# Side-chain chemistry at a nanobody interface with a FeoA-like domain

A protein surface that mixes charged and nonpolar side chains poses a double problem: a binder must cover the nonpolar groups while accommodating the charges beside them. The target here is a ferrous iron transporter FeoA-like domain-containing protein from Helicobacter, possibly one domain of it, and the binder is a nanobody (VHH).

Target sequence: MLFKSTNKDSEQRIKMTLYDCNLGEECKIVRCDTQDNALKDRFISFGIVKDKVCRVVSHSINHLAVAVIIEGTQVALRDSEAKLIIVEPIK

Starting nanobody: DVQLQASGGGSVQAGGSLRLSCVASQNLSDDWRLGWYRQVPGSQRERVALIADDRTNYAGSVEGRFTISRDNAKNSIYLQMNNLKPEDSAVYYCRAHDPDSYWGQGTQVTVSS

The two are predicted to dock like this:
């Protein structure tokens, strides 16, 4: 066995993108992987900042958009934007 | 480009088991995010399980019933599905990601009640 699970539970979680979150899952925002300052400012205006918890409430049928709730506010992101937001699952 | 071939789907009664396999066309590095996803027609694709290195993640609906694993010598990813339920019926896709995503063609799983 390569790891003891009891001492590494938070480290056993794989970091993923917001695009990978399933409906109803809660995920904690780790960082945003972009050098585009306008996009960073857009994310900050939505409350997409480190350590905030988000929950995905819908994906478009064609996976072009993701709707998430952050601190009680629903925001919509393009799938390309959701792929830039690094999260880790809480549950 | 990495090409993935998923297999092992089929029809089973509820409570049954299936093992899905996914063979990659080349070696997959341990730090790649590998996984299984599923989709019912007309619905959104959902993450079922991920593995990177020796770390795993499961969707809550399958935790305790499904196990993801990898065999690097065979360039393969597996999904052991136990205690299957009708709501597990879907097309299952394997995925390899680092940094680009590569998807398998999918394998149908049908669980009858």
């Amino acid at each position: 066995m390569l790891f003891k699970s009891t001492n590494k539970d938070s480290e056993q979680r794989i970091k993923m993108t917001l695009y990978d979150c399933n409906l109803g899952e809660e995920c904690k925002i780790v960082r945003c992987d972009t050098q585009d300052n306008a996009l960073k400012d857009r994310f900050i205006s939505f409350g997409i900042v480190k350590d905030k918890v988000c929950r995905v409430v819908s994906h478009s049928i064609n996976h072009l958009a993701v709707a998430v709730i952050i601190e009680g506010t629903q925001v919509a992101l393009r799938d390309s934007e959701a792929k830039l937001i690094i999260v880790e699952p809480i549950k | 480009d990495v090409q993935l071939q998923a297999s092992g789907g089929g029809s089973v009664q509820a409570g049954g088991s299936l093992r899905l396999s996914c063979v990659a066309s080349q070696n997959l590095s341990d730090d790649w995010r590998l996984g299984w996803y599923r989709q019912v027609p007309g619905s959104q694709r959902e993450r079922v399980a991920l593995i990177a290195d020796d770390r795993t993640n499961y969707a809550g609906s399958v935790e305790g019933r499904f196990t993801i694993s990898r065999d690097n010598a065979k360039n393969s990813i597996y999904l052991q599905m136990n205690n299957l339920k009708p709501e597990d019926s879907a097309v299952y896709y394997c995925r390899a990601h680092d940094p680009d995503s590569y998807w398998g063609q999918g394998t149908q799983v049908t669980v009858s009640s």

All structures and binding outcomes are computed predictions, and none is measured. Numbering is sequential along each chain, without an antibody scheme.

Initially, the binder's framework Y37 and CDR3 R95 engage target D20. Framework R47 contacts target M16, N22 and E25, and Q44 meets target L23 and H59. CDR2 lies along target residues 11 to 16. Each design is compared with the reference, the best design so far.

## CDR2 and the target loop

The first design makes the change R55Y in CDR2, where arginine lies against target E11 and Q12. It is expected to be a much stronger binder and becomes the reference. The pose shifts, tyrosine rests on the target's I14–K15–M16 loop, and binder D54 gains a salt bridge to target R13. A broad ring probably suits the nonpolar parts of this loop, including the lysine's carbon chain.

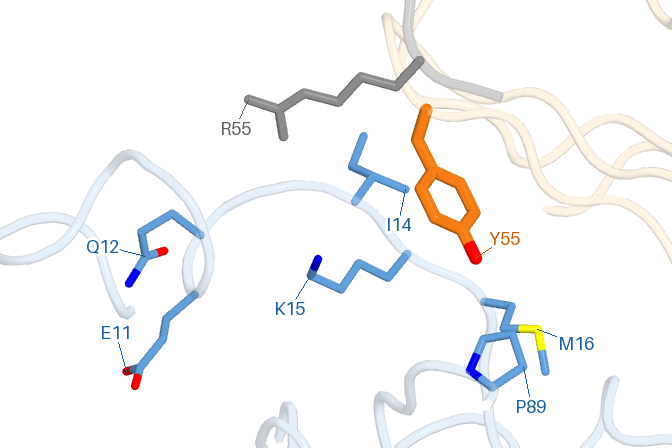
R55Y near target E11, Q12 and I14–M16, with the old side chain gray, the new one orange and target residues blue. Here and below, any dashes link polar atoms that lie close in one sampled model; the text counts only contacts that most of the models share.

Y55Q replaces the ring covering target I14–M16 with a flexible amide. This is expected to give a much weaker binder. The pose moves, glutamine touches only target R13 and I14, and binder D54 loses its salt bridge. Reduced coverage of the loop is a likely cause.

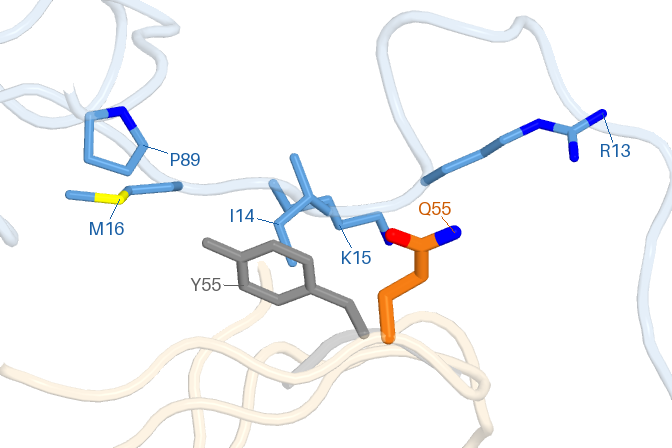
Y55Q beside target R13, I14, K15 and M16.

## CDR3 and CDR1

P99T alters a CDR3 proline that only grazes target K83. Binding is expected to be about the same, and the reference stands. Threonine makes no persistent contact, suggesting that this position contributes little. A new hydrogen bond from binder Y55 to the target M16 backbone brings no evident benefit.

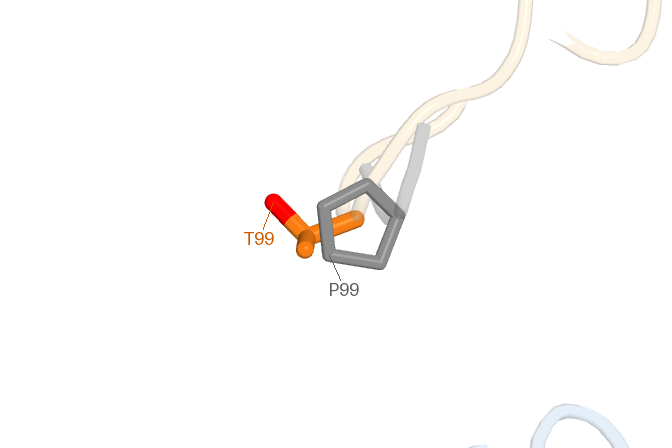
P99T, with no target residue near enough to draw.

R33F changes a CDR1 arginine that, in the reference, touches target I14 and T17 and hydrogen-bonds to the backbone of K15. The design is expected to be a weaker binder. Phenylalanine lies against target K15 and M16 but cannot donate a hydrogen bond, so a wholly nonpolar ring may suit this position poorly.

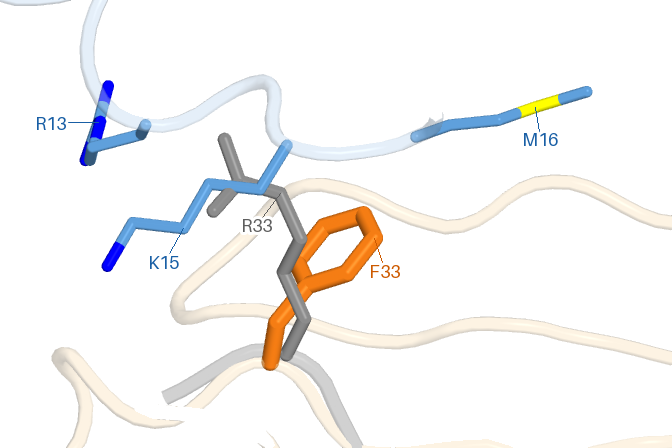
R33F near target R13, K15 and M16, with the old binder overlaid on the new pose.

## The CDR2 contact surface

Y55D puts a short acid in place of the tyrosine spanning target I14–M16. A much weaker binder is expected. Aspartate reaches only target I14, and both the binder R33 hydrogen bond and the binder D54 salt bridge disappear. Despite the basic target residues nearby, negative charge apparently cannot substitute for the ring's surface.

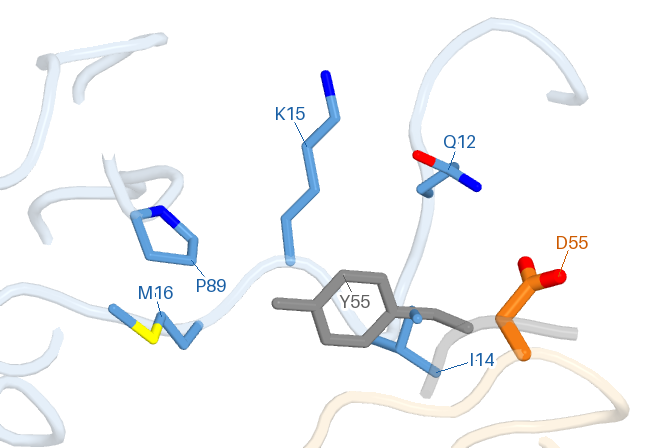
Y55D with target Q12 and I14–M16.

In L50K, the residue replaced is a CDR2 leucine resting on target M16 and D20. This design is expected to be a far weaker binder. No reliable bound arrangement emerges, so the lysine's contacts are unknown. Placing a charge against methionine may cost more in lost hydration than the nearby aspartate can repay.

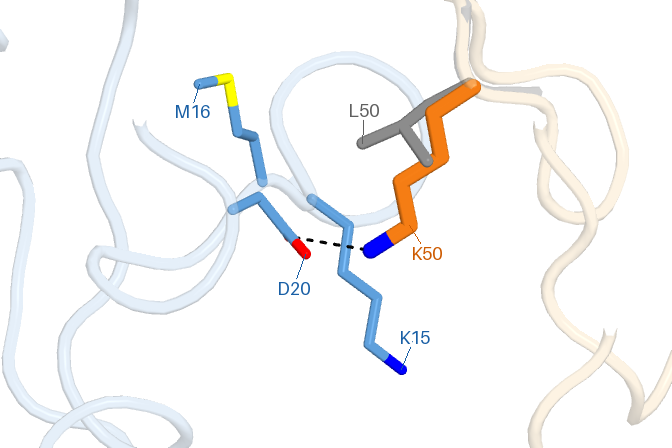
L50K near target K15, M16 and D20.

Y55L exchanges the ring on target I14–M16 for a branched aliphatic side chain. The result is expected to be a much weaker binder. Leucine contacts target Q12 and I14, while binder R33 and D54 lose their polar links to the target. Hydrophobicity alone seems insufficient without tyrosine's reach and flat shape.

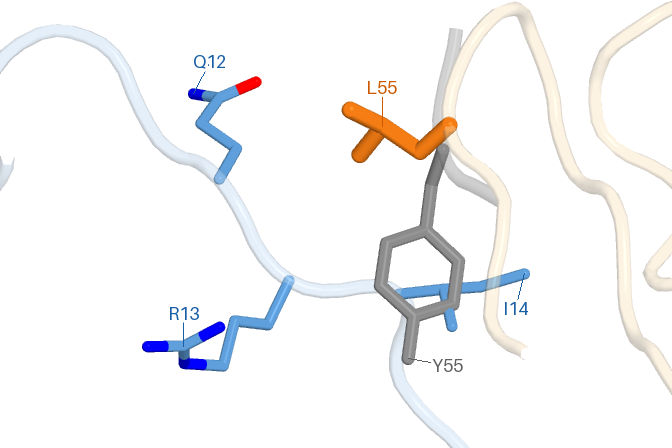
Y55L near target Q12, R13 and I14, with the old binder overlaid on the new pose.

## CDR3 beside the target helices

S101N changes a CDR3 serine in marginal contact with target K83. Expected binding is essentially unchanged, and the change is not kept. Asparagine touches and hydrogen-bonds to target Y19, and binder R95 no longer sits near the like charge of target K83. Both look favorable, so the contacts leave the lack of improvement unexplained.

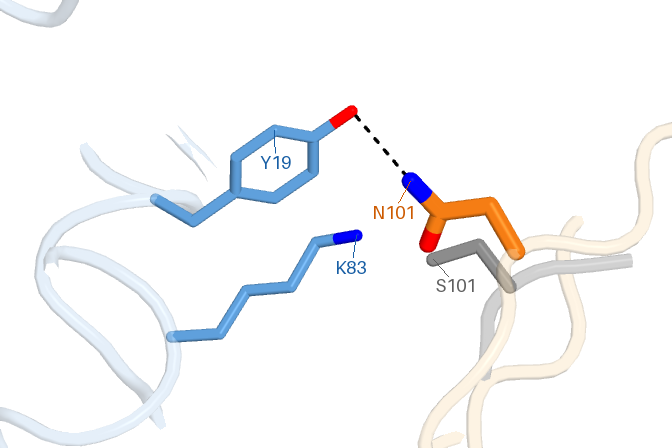
S101N with target Y19 and K83.

## CDR2 and CDR1 around the loop

N57K lengthens and charges a CDR2 residue that lies against target P89. It is expected to yield a much weaker binder. Lysine keeps that contact and adds a salt bridge to target E88, so the contacts do not account for the decline. Exposed salt bridges often contribute little, because water competes for both charges.

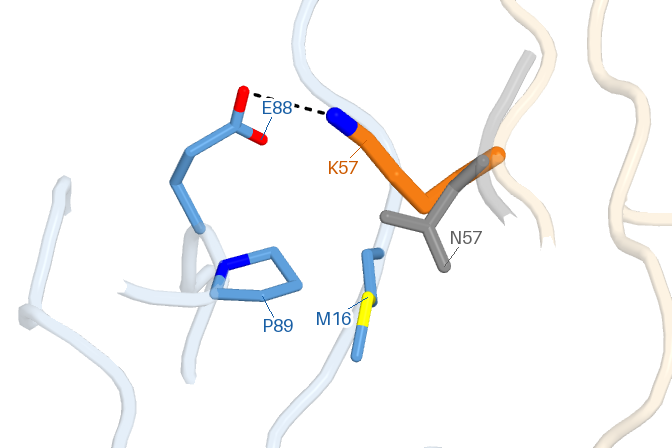
N57K near target M16, E88 and P89.

With Y55I, a β-branched side chain replaces the tyrosine on target I14–M16. The design is expected to be a weaker binder. Isoleucine touches only target R13. Binder R33 gains contact with target K15, and binder R95 moves away from target Y19 and K83. Lost loop coverage again offers an explanation, and the survival of the binder D54 salt bridge may limit the damage.

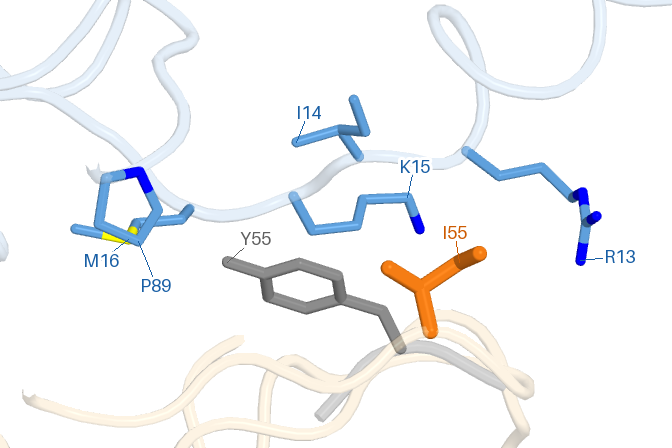
Y55I alongside target R13–M16.

R33H replaces the arginine that contacts target I14, T17 and the K15 backbone. It is expected to be a comparable binder and is not adopted. Histidine rests on target K15, while binder Y55 gains contact with target R13. The backbone hydrogen bond is absent here too, so its loss alone cannot explain R33F. Histidine's polarity or smaller size may make the difference.

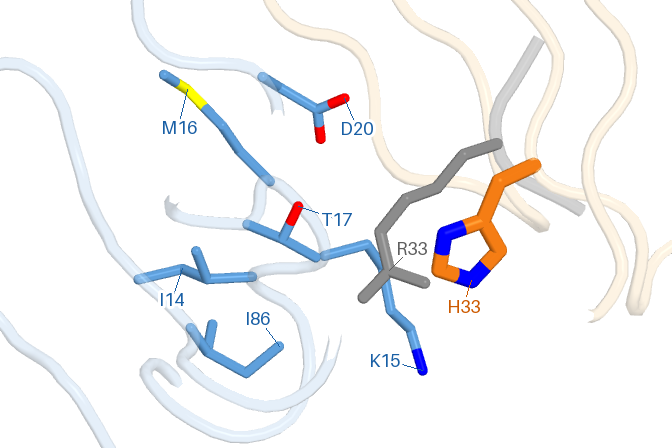
R33H near target I14–T17 and D20.

Y55A reduces the side chain covering target I14–M16 to a methyl group. The expectation is a much weaker binder. The pose shifts, alanine retains only target I14, and binder D54 loses its salt bridge. Binder L50 also reaches target I14, apparently without compensating for the missing ring.

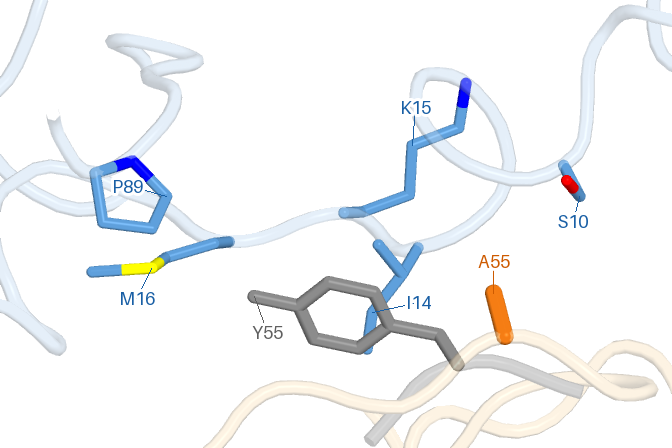
Y55A with target S10 and I14–M16.

## Charges on CDR3

R95A removes a CDR3 arginine that touches target Y19 and forms a salt bridge with D20, but also lies near the positive K83. This design is expected to be a stronger binder and becomes the reference, now R55Y+R95A. Alanine has no stable target contact. Binder R33 gives up its backbone hydrogen bond and takes over the salt bridge to target D20, while binder Y55 extends to target R13. The aspartate thus keeps a partner, plausibly with less repulsion. Relief of repulsion may not be the whole reason, since S101N also removes that close approach without benefit.

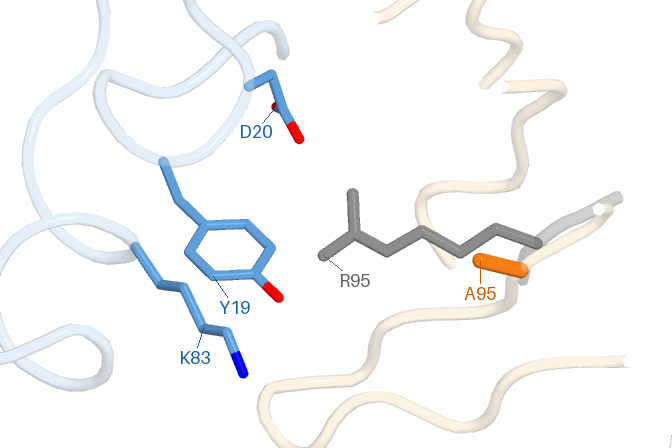
R95A with target Y19, D20 and K83.

D98N neutralizes a CDR3 aspartate that has no lasting contact with the target. No appreciable difference in binding is expected, and aspartate stays. Asparagine also remains out of contact, which suggests that this charge matters little to the interface.

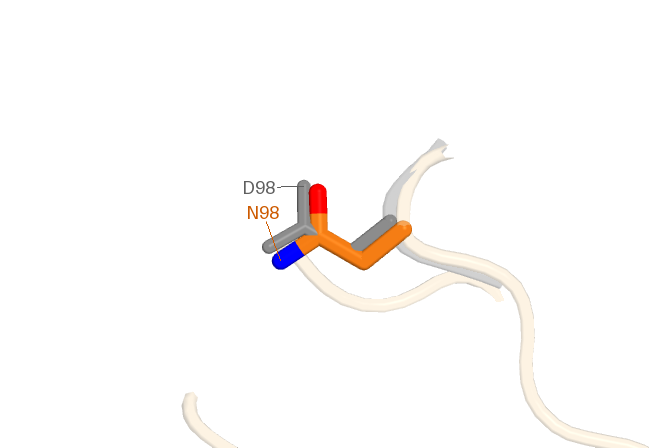
D98N, with no target residue within drawing range.

## The loop-facing side of CDR2 and CDR1

Y55Q is now made in the R95A background, where tyrosine covers target R13 through M16. It is expected to be a weaker binder than the reference, by less than in the earlier comparison. Glutamine contacts only target R13, and binder R33 gains contact with target K15 while packing less against D20. The ring's coverage appears to matter in both backgrounds.

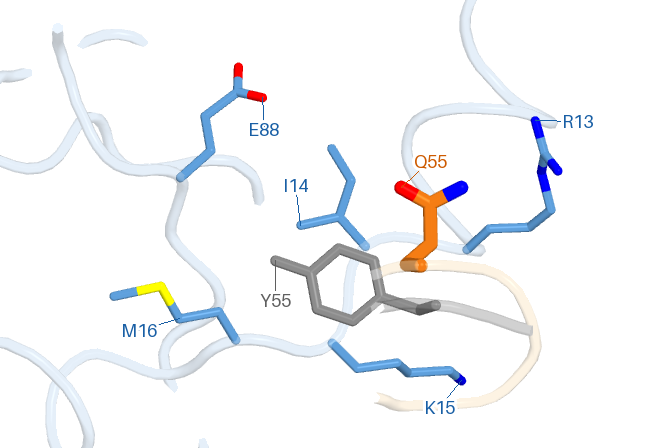
Y55Q in the R95A background, near target R13–M16 and E88.

D31N removes the charge from a CDR1 aspartate that does not consistently reach the target. An equivalent binder is expected, so the reference is retained. Asparagine likewise finds no partner, and an added contact between binder Q44 and target L23 has no evident effect.

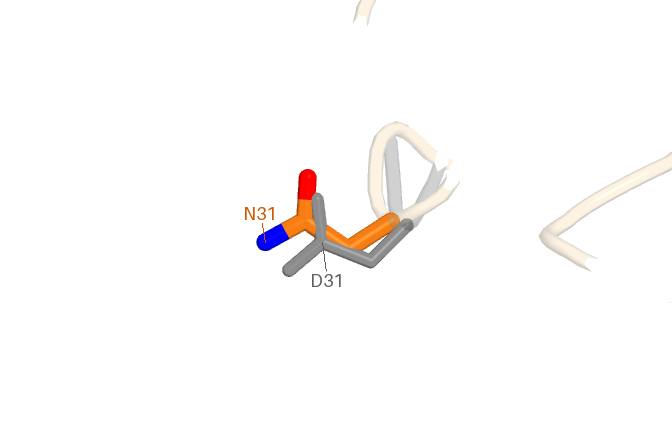
D31N, with no target residue close enough to show.

## The interface as a whole

The best design is R55Y+R95A. It is expected to be a much stronger binder than the starting nanobody, and its interface is predicted with confidence.

Final nanobody: DVQLQASGGGSVQAGGSLRLSCVASQNLSDDWRLGWYRQVPGSQRERVALIADDYTNYAGSVEGRFTISRDNAKNSIYLQMNNLKPEDSAVYYCAAHDPDSYWGQGTQVTVSS

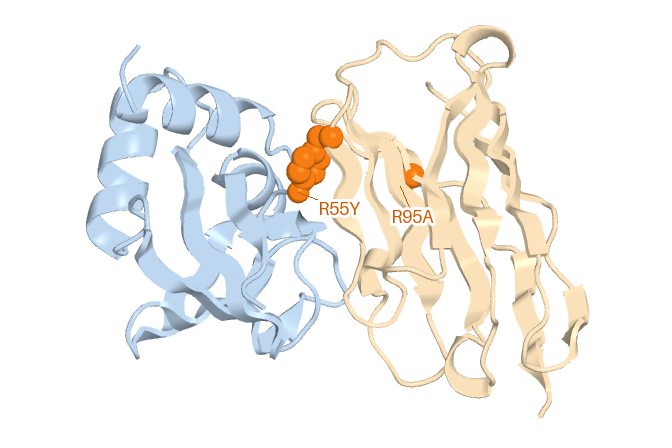
The final complex, with the target pale blue, the binder pale orange and the side chains changed from the start as orange spheres.

The predictions favor broad coverage of target R13–M16 by tyrosine at binder position 55. Arginine, glutamine, aspartate, leucine, isoleucine and alanine all fare worse, although other aromatic residues are untested. Beside it, they favor nonpolar leucine at position 50 against target M16, and asparagine over lysine at position 57.

At target D20, the favored arrangement combines a hydrogen bond from binder Y37, a salt bridge from binder R33 and a small, uncharged residue at position 95. Histidine is tolerated at position 33 while R95 is present, whereas phenylalanine is disfavored. Binder R47 and Q44 maintain polar contacts with target D20, N22, E25 and H59, but neither is varied.

Binder positions 31, 98, 99 and 101 are indifferent to the changes tried, even though P99 and S101 hydrogen-bond to target K83 in the final model. The predictions chiefly argue against shrinking the ring at position 55, introducing lysine at 50 or 57, and keeping arginine at 95 beside target K83.